# A minibinder for the CorC protein

The target is the putative Mg2+ and Co2+ transporter CorC from Eubacteriales, possibly just one domain of it.

Target sequence: MSAYSFIATDYEIQEVHNSKEKIITVQEAIKLGLKAHEFMPWENMNPNDKISFFEKEDDLYELVITKGTEYERNVRWYTDKPFIYSVNFKYTELRAKQLLEYIKENLIKGYQLEIWSIWLDDRQNIKPTICNYEQVSIDNLKQMYDWNDEKHVTHGCIIIKR

Starting binder sequence: LDDLNNRVLPRAGGISLQFYRDMRDVVLETEKEVLKKGKEVKIDLEKLRRRFSEKLKEFGMSDKKIEIFVKNAYKVIKKRLKEYLKEKKKEEKQ

The two are predicted to dock like this:
């Protein structure tokens, strides 16, 4: 089935919207010379309708963090934290740096943050890696998210304490 | 499917990547089913409509726009599959 990643916390944290998504009107898109998606031609849309524009197709895979989960049952096998945020991106070092910066900006002194990567169909006994705020690094995220890394783990948890 | 203009997406109610993945999955599943038959492109428009309608409503698209989306998707998919099968037959004869 599929890998799923989430953050679990005792307090609310900020969502992250795709930083490369540009929301513009059909009128603006036409002025820019953009072609419509083949499934929704401009003649079938109003000039004030909104579309999402990406300068590169890979920009679709930028870091997104959203409150909630459609996999509540699976999540609750691993954590009882009240707030769950789904994490979606395609691994690159730059996107991992964005995630690390996000963690450091949203982790409050005296609190902790859990980061999970699991397979939805395969319940495992996961032993968390516990890091201080100062210890967490790109290497931790690389092992969790980069399928090409020799040390990549299929199920992982990092608990980051500040 | 990667040849479509995925840099410009119809407004999806939240997460463009999830909308793109859902759209891609329905198209790929439809193409896989048609290719099992081998020689002729046939697309079950009602099945495609049902799958897309469920997803597009979750993203806040109106019924009118869903109908347009589905009709255009059907035309594009059918044309591509016919061209693919035509090229495959040409290669087999050579």
């Amino acid at each position: 089935m599929s890998a799923y990643s989430f953050i679990a916390t005792d307090y609310e944290i900020q969502e992250v919207h795709n930083s490369k998504e540009k929301i513009i009107t059909v009128q603006e898109a036409i002025k820019l010379g953009l072609k419509a998606h083949e499934f929704m031609p401009w003649e079938n849309m109003n000039p004030n309708d909104k579309i999402s524009f990406f300068e590169k197709e890979d920009d679709l895979y930028e870091l997104v963090i959203t409150k909630g989960t459609e996999y509540e049952r699976n999540v609750r096998w691993y954590t009882d934290k009240p707030f769950i945020y789904s994490v979606n991106f395609k691994y690159t070092e730059l996107r991992a740096k964005q995630l690390l910066e996000y963690i450091k900006e949203n982790l409050i002194k005296g609190y902790q943050l859990e980061i999970w990567s699991i397979w939805l169909d395969d319940r495992q006994n996961i032993k968390p890696t516990i890091c201080n705020y100062e210890q967490v690094s790109i290497d931790n995220l690389k092992q969790m998210y980069d399928w090409n890394d020799e040390k990549h783990v299929t199920h992982g948890c990092i608990i980051i304490k500040r | 499917l990667d040849d479509l203009n995925n840099r410009v997406l119809p407004r999806a109610g939240g997460i463009s990547l999830q909308f793109y993945r859902d759209m891609r999955d329905v198209v790929l599943e439809t193409e896989k089913e048609v290719l099992k038959k081998g020689k002729e492109v046939k697309i079950d428009l009602e099945k495609l409509r049902r799958r897309f309608s469920e997803k597009l409503k979750e993203f806040g698209m109106s019924d009118k726009k869903i109908e347009i989306f589905v009709k255009n998707a059907y035309k594009v998919i059918k044309k591509r599959l016919k061209e693919y099968l035509k090229e495959k037959k040409k290669e087999e004869k050579q």

Every structure and outcome here is a computer model's prediction, and none is a laboratory measurement.

## The binder's loops and the Phe39 patch

Our first candidate, Ala12Pro/Phe69Tyr, is predicted to boost binding. Binder position 12 lies in a loop and makes no lasting contact before or after. In the third helix, Tyr69 rests against the target's Phe39 and Met40, as phenylalanine did. Proline may stiffen the loop, but the contacts don't explain the gain. We carry both substitutions forward as the baseline, the design each candidate is built from and compared with.

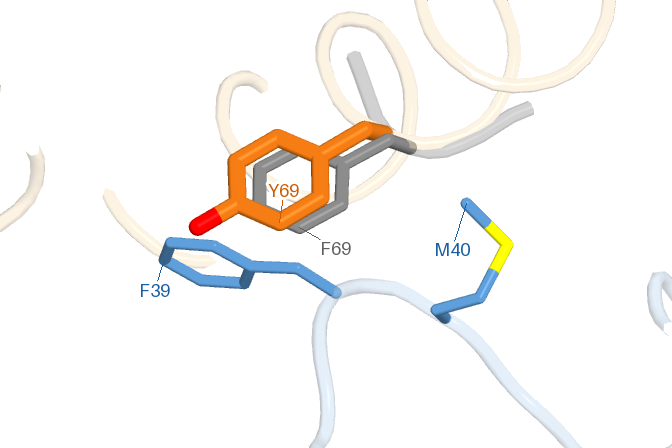
Phe69Tyr beside the target's Phe39 and Met40, with the old side chain in gray, the new one in orange and target residues in blue. Here and below, any dashes link polar atoms that lie close in one sampled model; the text counts only contacts that most of the models share.

With Leu1Val/Arg7Trp, the modelled interface deteriorates sharply. Position 1 has no stable contact either way. Arg7, in the binder's opening loop, hydrogen-bonds to the backbone of the target's Phe54 and Glu55 and lies along Lys56 and Glu57. Tryptophan gives all that up for the target's His37, the binder shifts, and its Asn5 loses its hydrogen bonds. The bulky ring probably doesn't fit, though two substitutions arrive together. We keep the baseline.

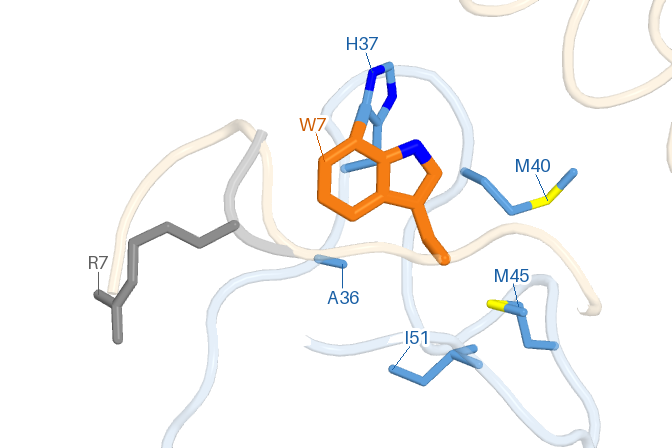
Arg7Trp, with the old binder laid onto the new pose, near the target's Ala36, His37, Met40 and Ile51.

Next comes Ile15Asp, which is predicted to strengthen binding. Isoleucine in this binder loop touches the target's Val64 and Thr66. Aspartate keeps Val64, leaves Thr66 and hydrogen-bonds to Asn88, whose amide is a natural partner for a carboxylate. Nearby, the binder's Pro12 now meets the target's Ile23 and Lys50, suggesting that the whole loop sits better. Asp15 joins the baseline.

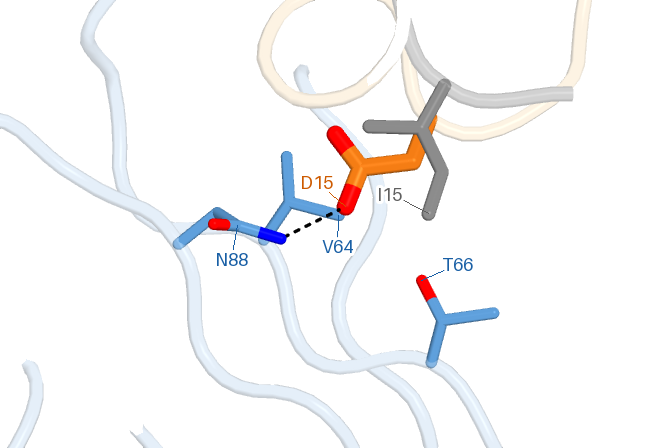
Ile15Asp with the target's Val64, Thr66 and Asn88.

Arg7Phe/Gln18Glu is expected to hurt a great deal. Phe7 keeps the main-chain bond to the target's Phe54, but loses arginine's side-chain hydrogen bonds and trades Lys56 for Phe54 and Leu60 as neighbours. In the binder's first helix, Glu18 gives up glutamine's hydrogen bond to the target's Asn88 and puts a negative charge near Glu70. Either could be costly, and we keep neither.

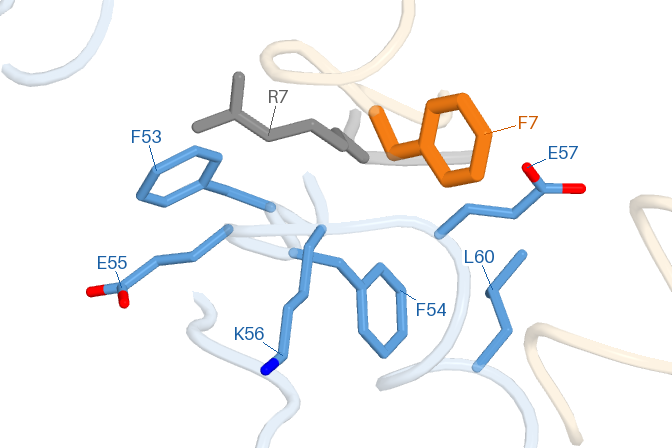
Arg7Phe beside the target's stretch from Phe53 to Glu57, and Leu60.

## Around the target's Ser52 and Glu57

Leu4Phe/Arg11Lys leaves predicted binding about the same. Phe4 adds the target's Glu38 to leucine's contact with Phe39. Lys11, in the loop after the binder's strand, forms a salt bridge with the target's Glu21 and bonds more extensively to Ser52. But binder residues 9, 12 and 15 lose some packing, which may cancel the gains. The baseline stands.

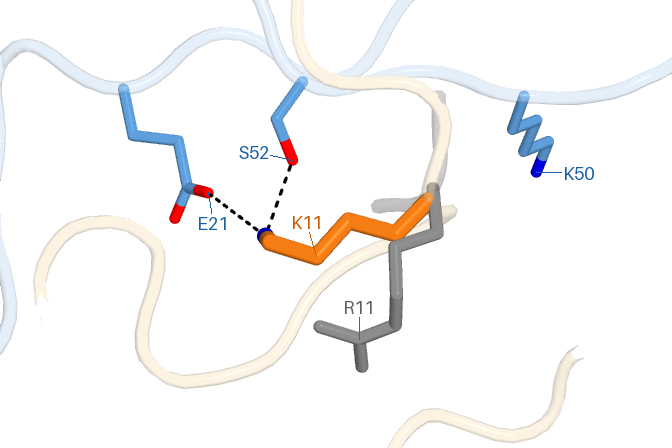
Arg11Lys with the target's Glu21, Lys50 and Ser52.

The modelled interface improves with Asn6Glu/Ser16Pro. Glu6 keeps the loop's hydrogen bond to the target's Tyr61 and, being longer, also lies against Leu60 and Tyr61, despite the like charge of Glu57 nearby. Pro16 replaces serine's hydrogen bond to the target's Glu21 with simple contact and still touches Phe54. It sits at the start of the binder's first helix, where proline is often comfortable. We can't divide the credit, and both enter the baseline.

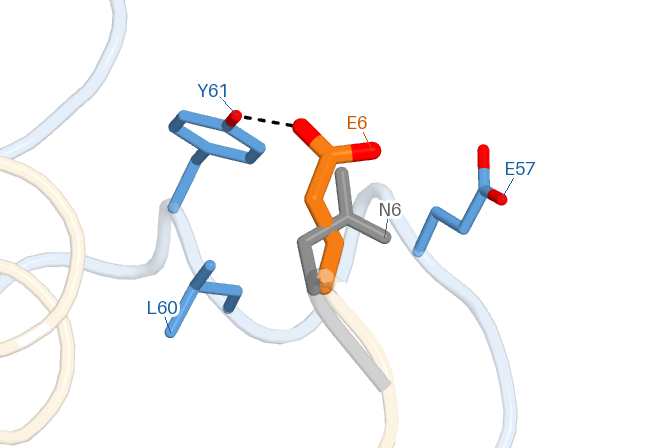
Asn6Glu with the target's Glu57, Leu60 and Tyr61.

What about Glu6Gln? Predicted binding is essentially unchanged. Glutamine makes the same contacts with the target's Glu57, Leu60 and Tyr61, hydrogen bond included, without the negative charge. So the apparent repulsion seems to cost little, and Glu6 stays.

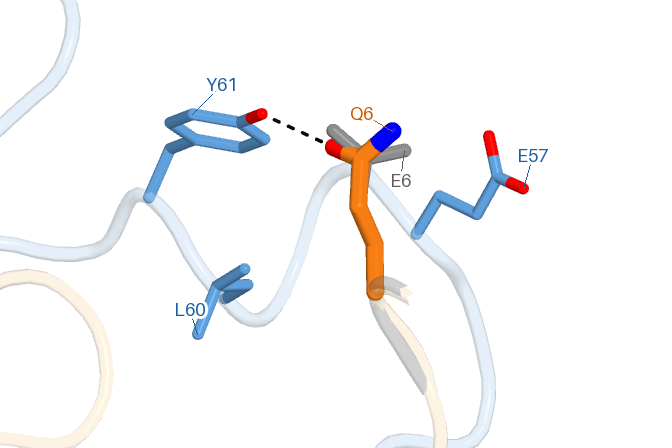
Glu6Gln alongside the target's Glu57, Leu60 and Tyr61.

Leu9Ile/Lys65Leu is expected neither to help nor to hurt. In the binder's strand, isoleucine preserves the backbone pairing with the target's Ser52 and the contact with Phe54. In the third helix, Leu65 exchanges a salt bridge to the target's Asp49 for hydrophobic contact with Met40. That looks like an even trade, and we leave both behind.

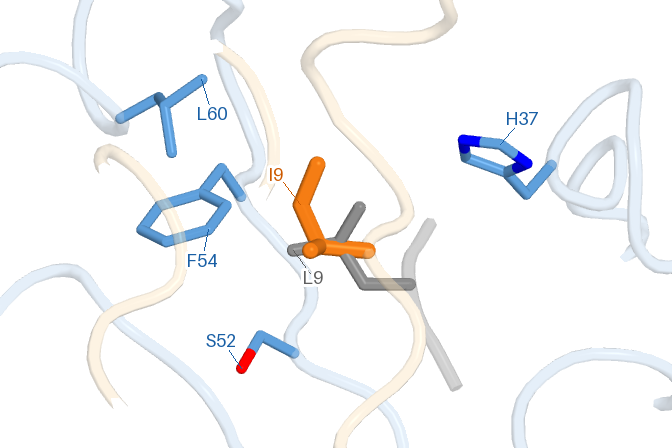
Leu9Ile among the target's His37, Ser52, Phe54 and Leu60.

For Arg7Ile/Lys65Phe, the modelled interface holds level, so the baseline remains. Phe65 likewise swaps the target's Asp49 for Met40. Ile7 loses arginine's side-chain hydrogen bonds, yet keeps the main-chain bond and nestles against the target's Phe53, Phe54, Lys56 and Glu57. Unlike the aromatic rings, it still reaches Lys56. Filling this space with the right shape may matter more than carrying a charge.

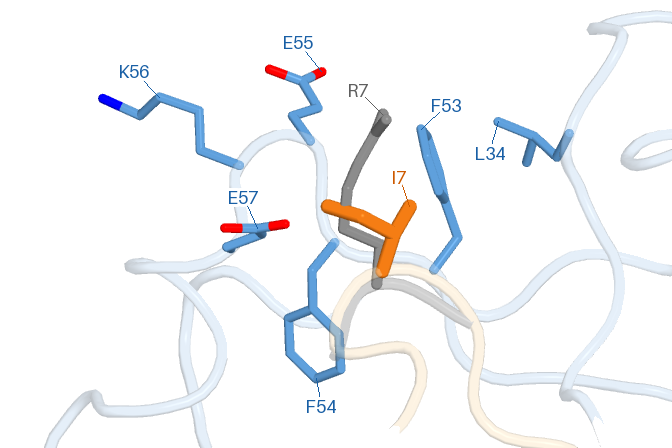
Arg7Ile with the target's Leu34 and Phe53 through Glu57.

## Charges near the target's Glu70 and Glu57

Lys55Glu/Ala73Phe is predicted to diminish binding severely. Lys55, in the binder's second helix, forms a salt bridge with the target's Glu70. Glutamate turns attraction into repulsion, where the binder already presents Asp22 and Glu58. In the third helix, Phe73 touches the target's Phe39 as alanine did, but the binder's Phe52 loses that contact and its Arg80 loses a salt bridge to the target's Glu38. Charge, crowding or both may be responsible. We discard the pair.

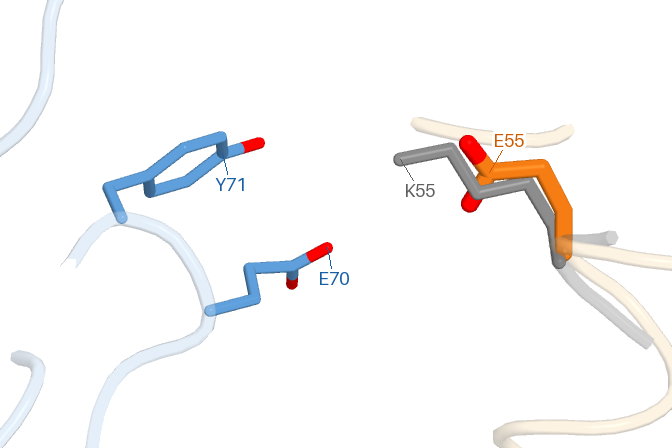
Lys55Glu near the target's Glu70 and Tyr71.

Glu6Arg/Val76Ile makes no real difference to predicted binding. Arg6 gains a salt bridge to the target's Glu57 and loses the hydrogen bond to Tyr61, while still lying against Leu60 and Tyr61. Ile76, in the third helix, touches the target's Glu38 as well as Phe39. With negative, neutral and positive residues faring alike at position 6, reach looks more important than charge. Neither substitution is kept.

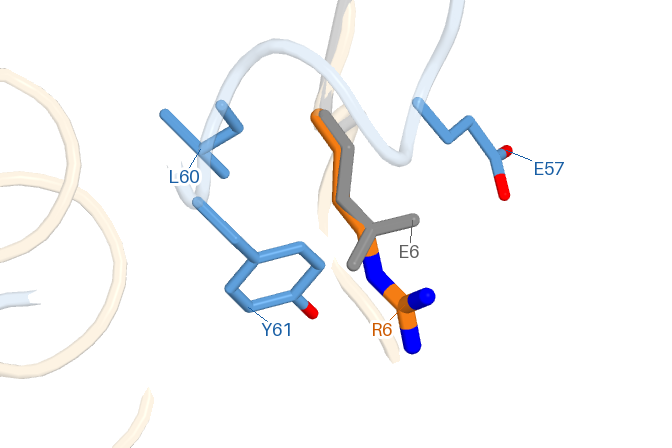
Glu6Arg facing the target's Glu57, Leu60 and Tyr61.

## The target's loop from Leu34 to Met40

Val8His is predicted to weaken binding. Valine, in the binder's strand, tucks against the target's Leu34, Ala36 and Trp42. Histidine keeps Leu34, reaches Phe53 and hydrogen-bonds to the backbone of Lys35, but lets go of Ala36 and Trp42. The binder's Asn5 also loses its hydrogen bonds to this loop. A larger, polar ring seems to disturb a site suited to a compact hydrophobic group, so valine stays.

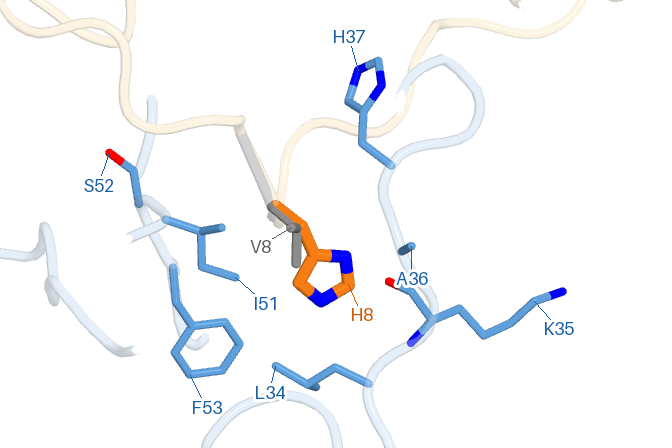
Val8His between the target's Leu34 to His37 and Ile51 to Phe53.

The modelled interface also deteriorates with Asn5Arg. Asparagine's short amide bonds to the backbone of the target's Lys35 and Ala36, while its main chain bonds to Glu38. Arginine replaces this network with a salt bridge to Glu38, and the binder's Leu4 and Phe52 come away from the target's Phe39. A flexible charge pair apparently can't hold the loop as those directional bonds do. We retain Asn5.

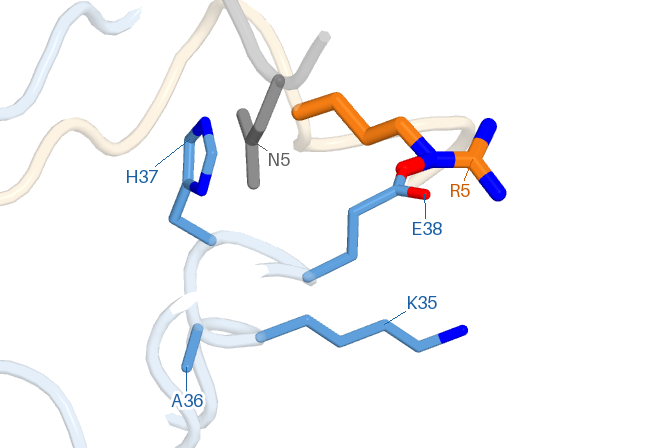
Asn5Arg with the target's Lys35, Ala36, His37 and Glu38.

Lys65Glu/Arg80His has little effect on predicted binding. Both substitutions remove salt bridges from the binder's third helix, to the target's Asp49 and Glu38 respectively. Glu65 only grazes the target's Met40, and His80 finds no regular partner. These bridges appear dispensable, although new contacts from the binder's Leu1 and Tyr69 may compensate. The baseline is unchanged.

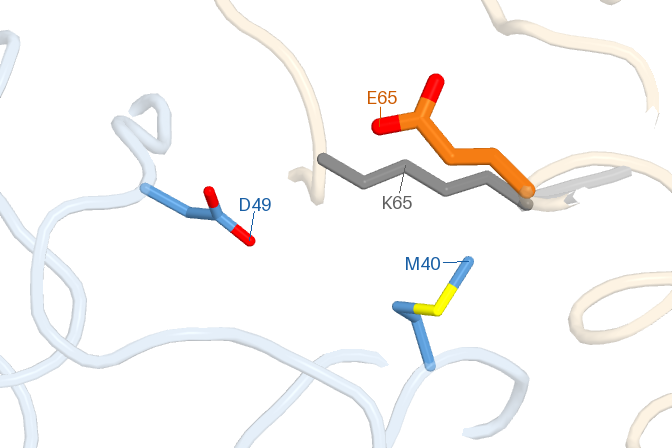
Lys65Glu near the target's Met40 and Asp49.

## The binder's strand and third helix

Arg7Ala/Arg11Met is expected to hurt. Ala7 retains only the main-chain bond to the target's Phe54 and is too short to reach Lys56 and Glu57. Met11 merely brushes the target's Lys50, Ile51 and Ser52, whereas arginine rests against the first two. The binder's Val8 also slips off the target's Trp42. Lost contact at both ends of the strand is a plausible cause, and we drop this candidate.

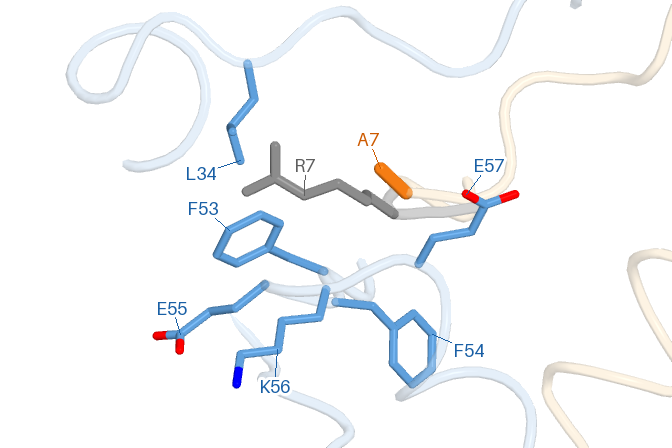
Arg7Ala with the target's Leu34 and Phe53 through Glu57.

With Arg11Gln/Ile68Ser, the modelled interface is about as good as before. Gln11 leaves the target's Lys50 and Ile51 and just skims Ser52. Ser68, in the third helix, still touches the target's Met40 and hydrogen-bonds to Asn44, which isoleucine simply leaned on. Both positions seem tolerant, which points toward Ala7 in the previous candidate. We stay with the baseline.

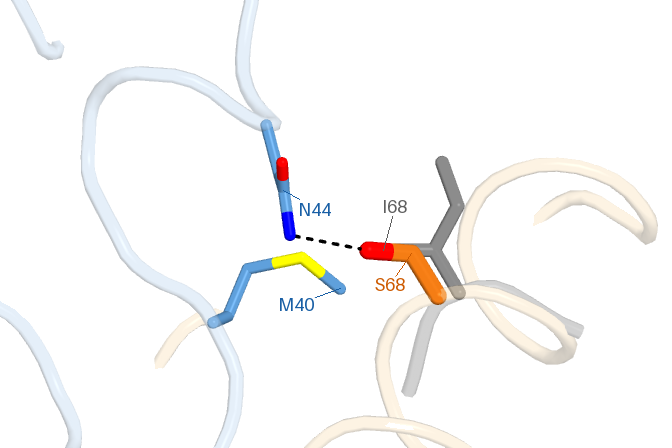
Ile68Ser beside the target's Met40 and Asn44.

Arg7Ala/Leu9Ile is predicted to diminish binding. Ile9 keeps its pairing with the target's Ser52 and its contact with Phe54, and adds Leu60. Ala7 again has only its main-chain bond, and the binder's Asn5 loses its bonds to the target's Ala36 and Glu38. Since Ile9 appeared earlier without a net penalty, the missing side chain at position 7 is the likelier cause. Neither goes forward.

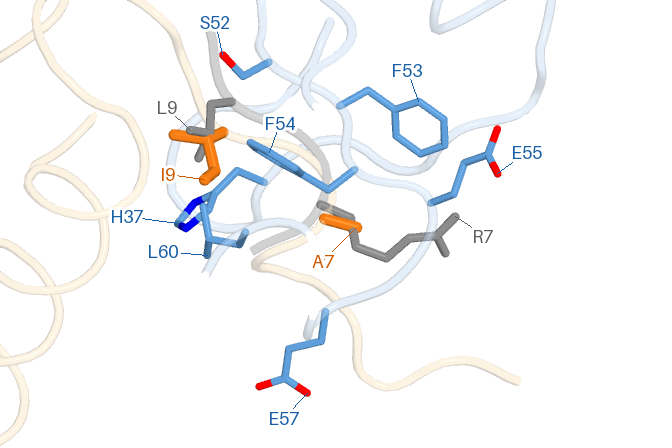
Arg7Ala/Leu9Ile with the target's His37, Ser52 to Glu55, Glu57 and Leu60.

Asn72Tyr leaves predicted binding where it was. Asparagine, in the third helix, hydrogen-bonds to the target's Asn44 and to the backbone of Phe39. Tyrosine loses those bonds but stays against Phe39 and Pro41, where its broad ring may make up the difference. Asn72 remains.

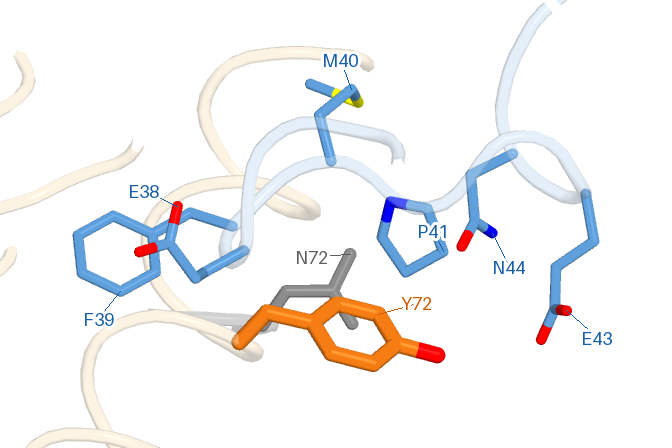
Asn72Tyr beside the target's Glu38 to Pro41, Glu43 and Asn44.

## What this target wants

The best design carries Asn6Glu/Ala12Pro/Ile15Asp/Ser16Pro/Phe69Tyr. It is predicted to bind far better than the starting design, and its interface is modelled with confidence.

Final binder sequence: LDDLNERVLPRPGGDPLQFYRDMRDVVLETEKEVLKKGKEVKIDLEKLRRRFSEKLKEFGMSDKKIEIYVKNAYKVIKKRLKEYLKEKKKEEKQ

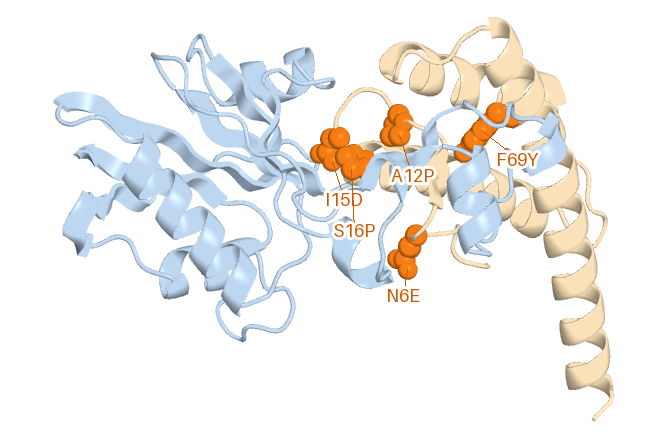
The final complex, with the target in pale blue, the binder in pale orange and side chains that differ from the start as orange spheres.

The predictions favor an interface anchored by binder residues 5 to 9. They favor asparagine at 5, bonding to the target's backbone at Lys35 and Ala36, and a compact hydrophobic residue at 8, against Leu34, Ala36 and Trp42. Position 6 seems to need length, whatever its charge. Position 7 suits arginine or isoleucine reaching the target's Lys56 and Glu57, and leucine or isoleucine at 9 maintains the strand pairing with Ser52.

Further along, they favor aspartate at 15, bonding to the target's Asn88. Prolines at 12 and 16 and tyrosine at 69 belong to favored pairs, though their individual worth is unknown. The binder's second and third helices cover the target's Phe39, while binder positions 11, 65, 68, 72 and 80 accept varied chemistry.

The predictions argue against arginine at 5 and histidine at 8. From paired substitutions, and so less certainly, they also argue against alanine or aromatic rings at 7, bulk at 73, and glutamate at 18 or 55, near the target's Glu70. Above all, they favor preserving the fit of the opening loop and strand over adding salt bridges.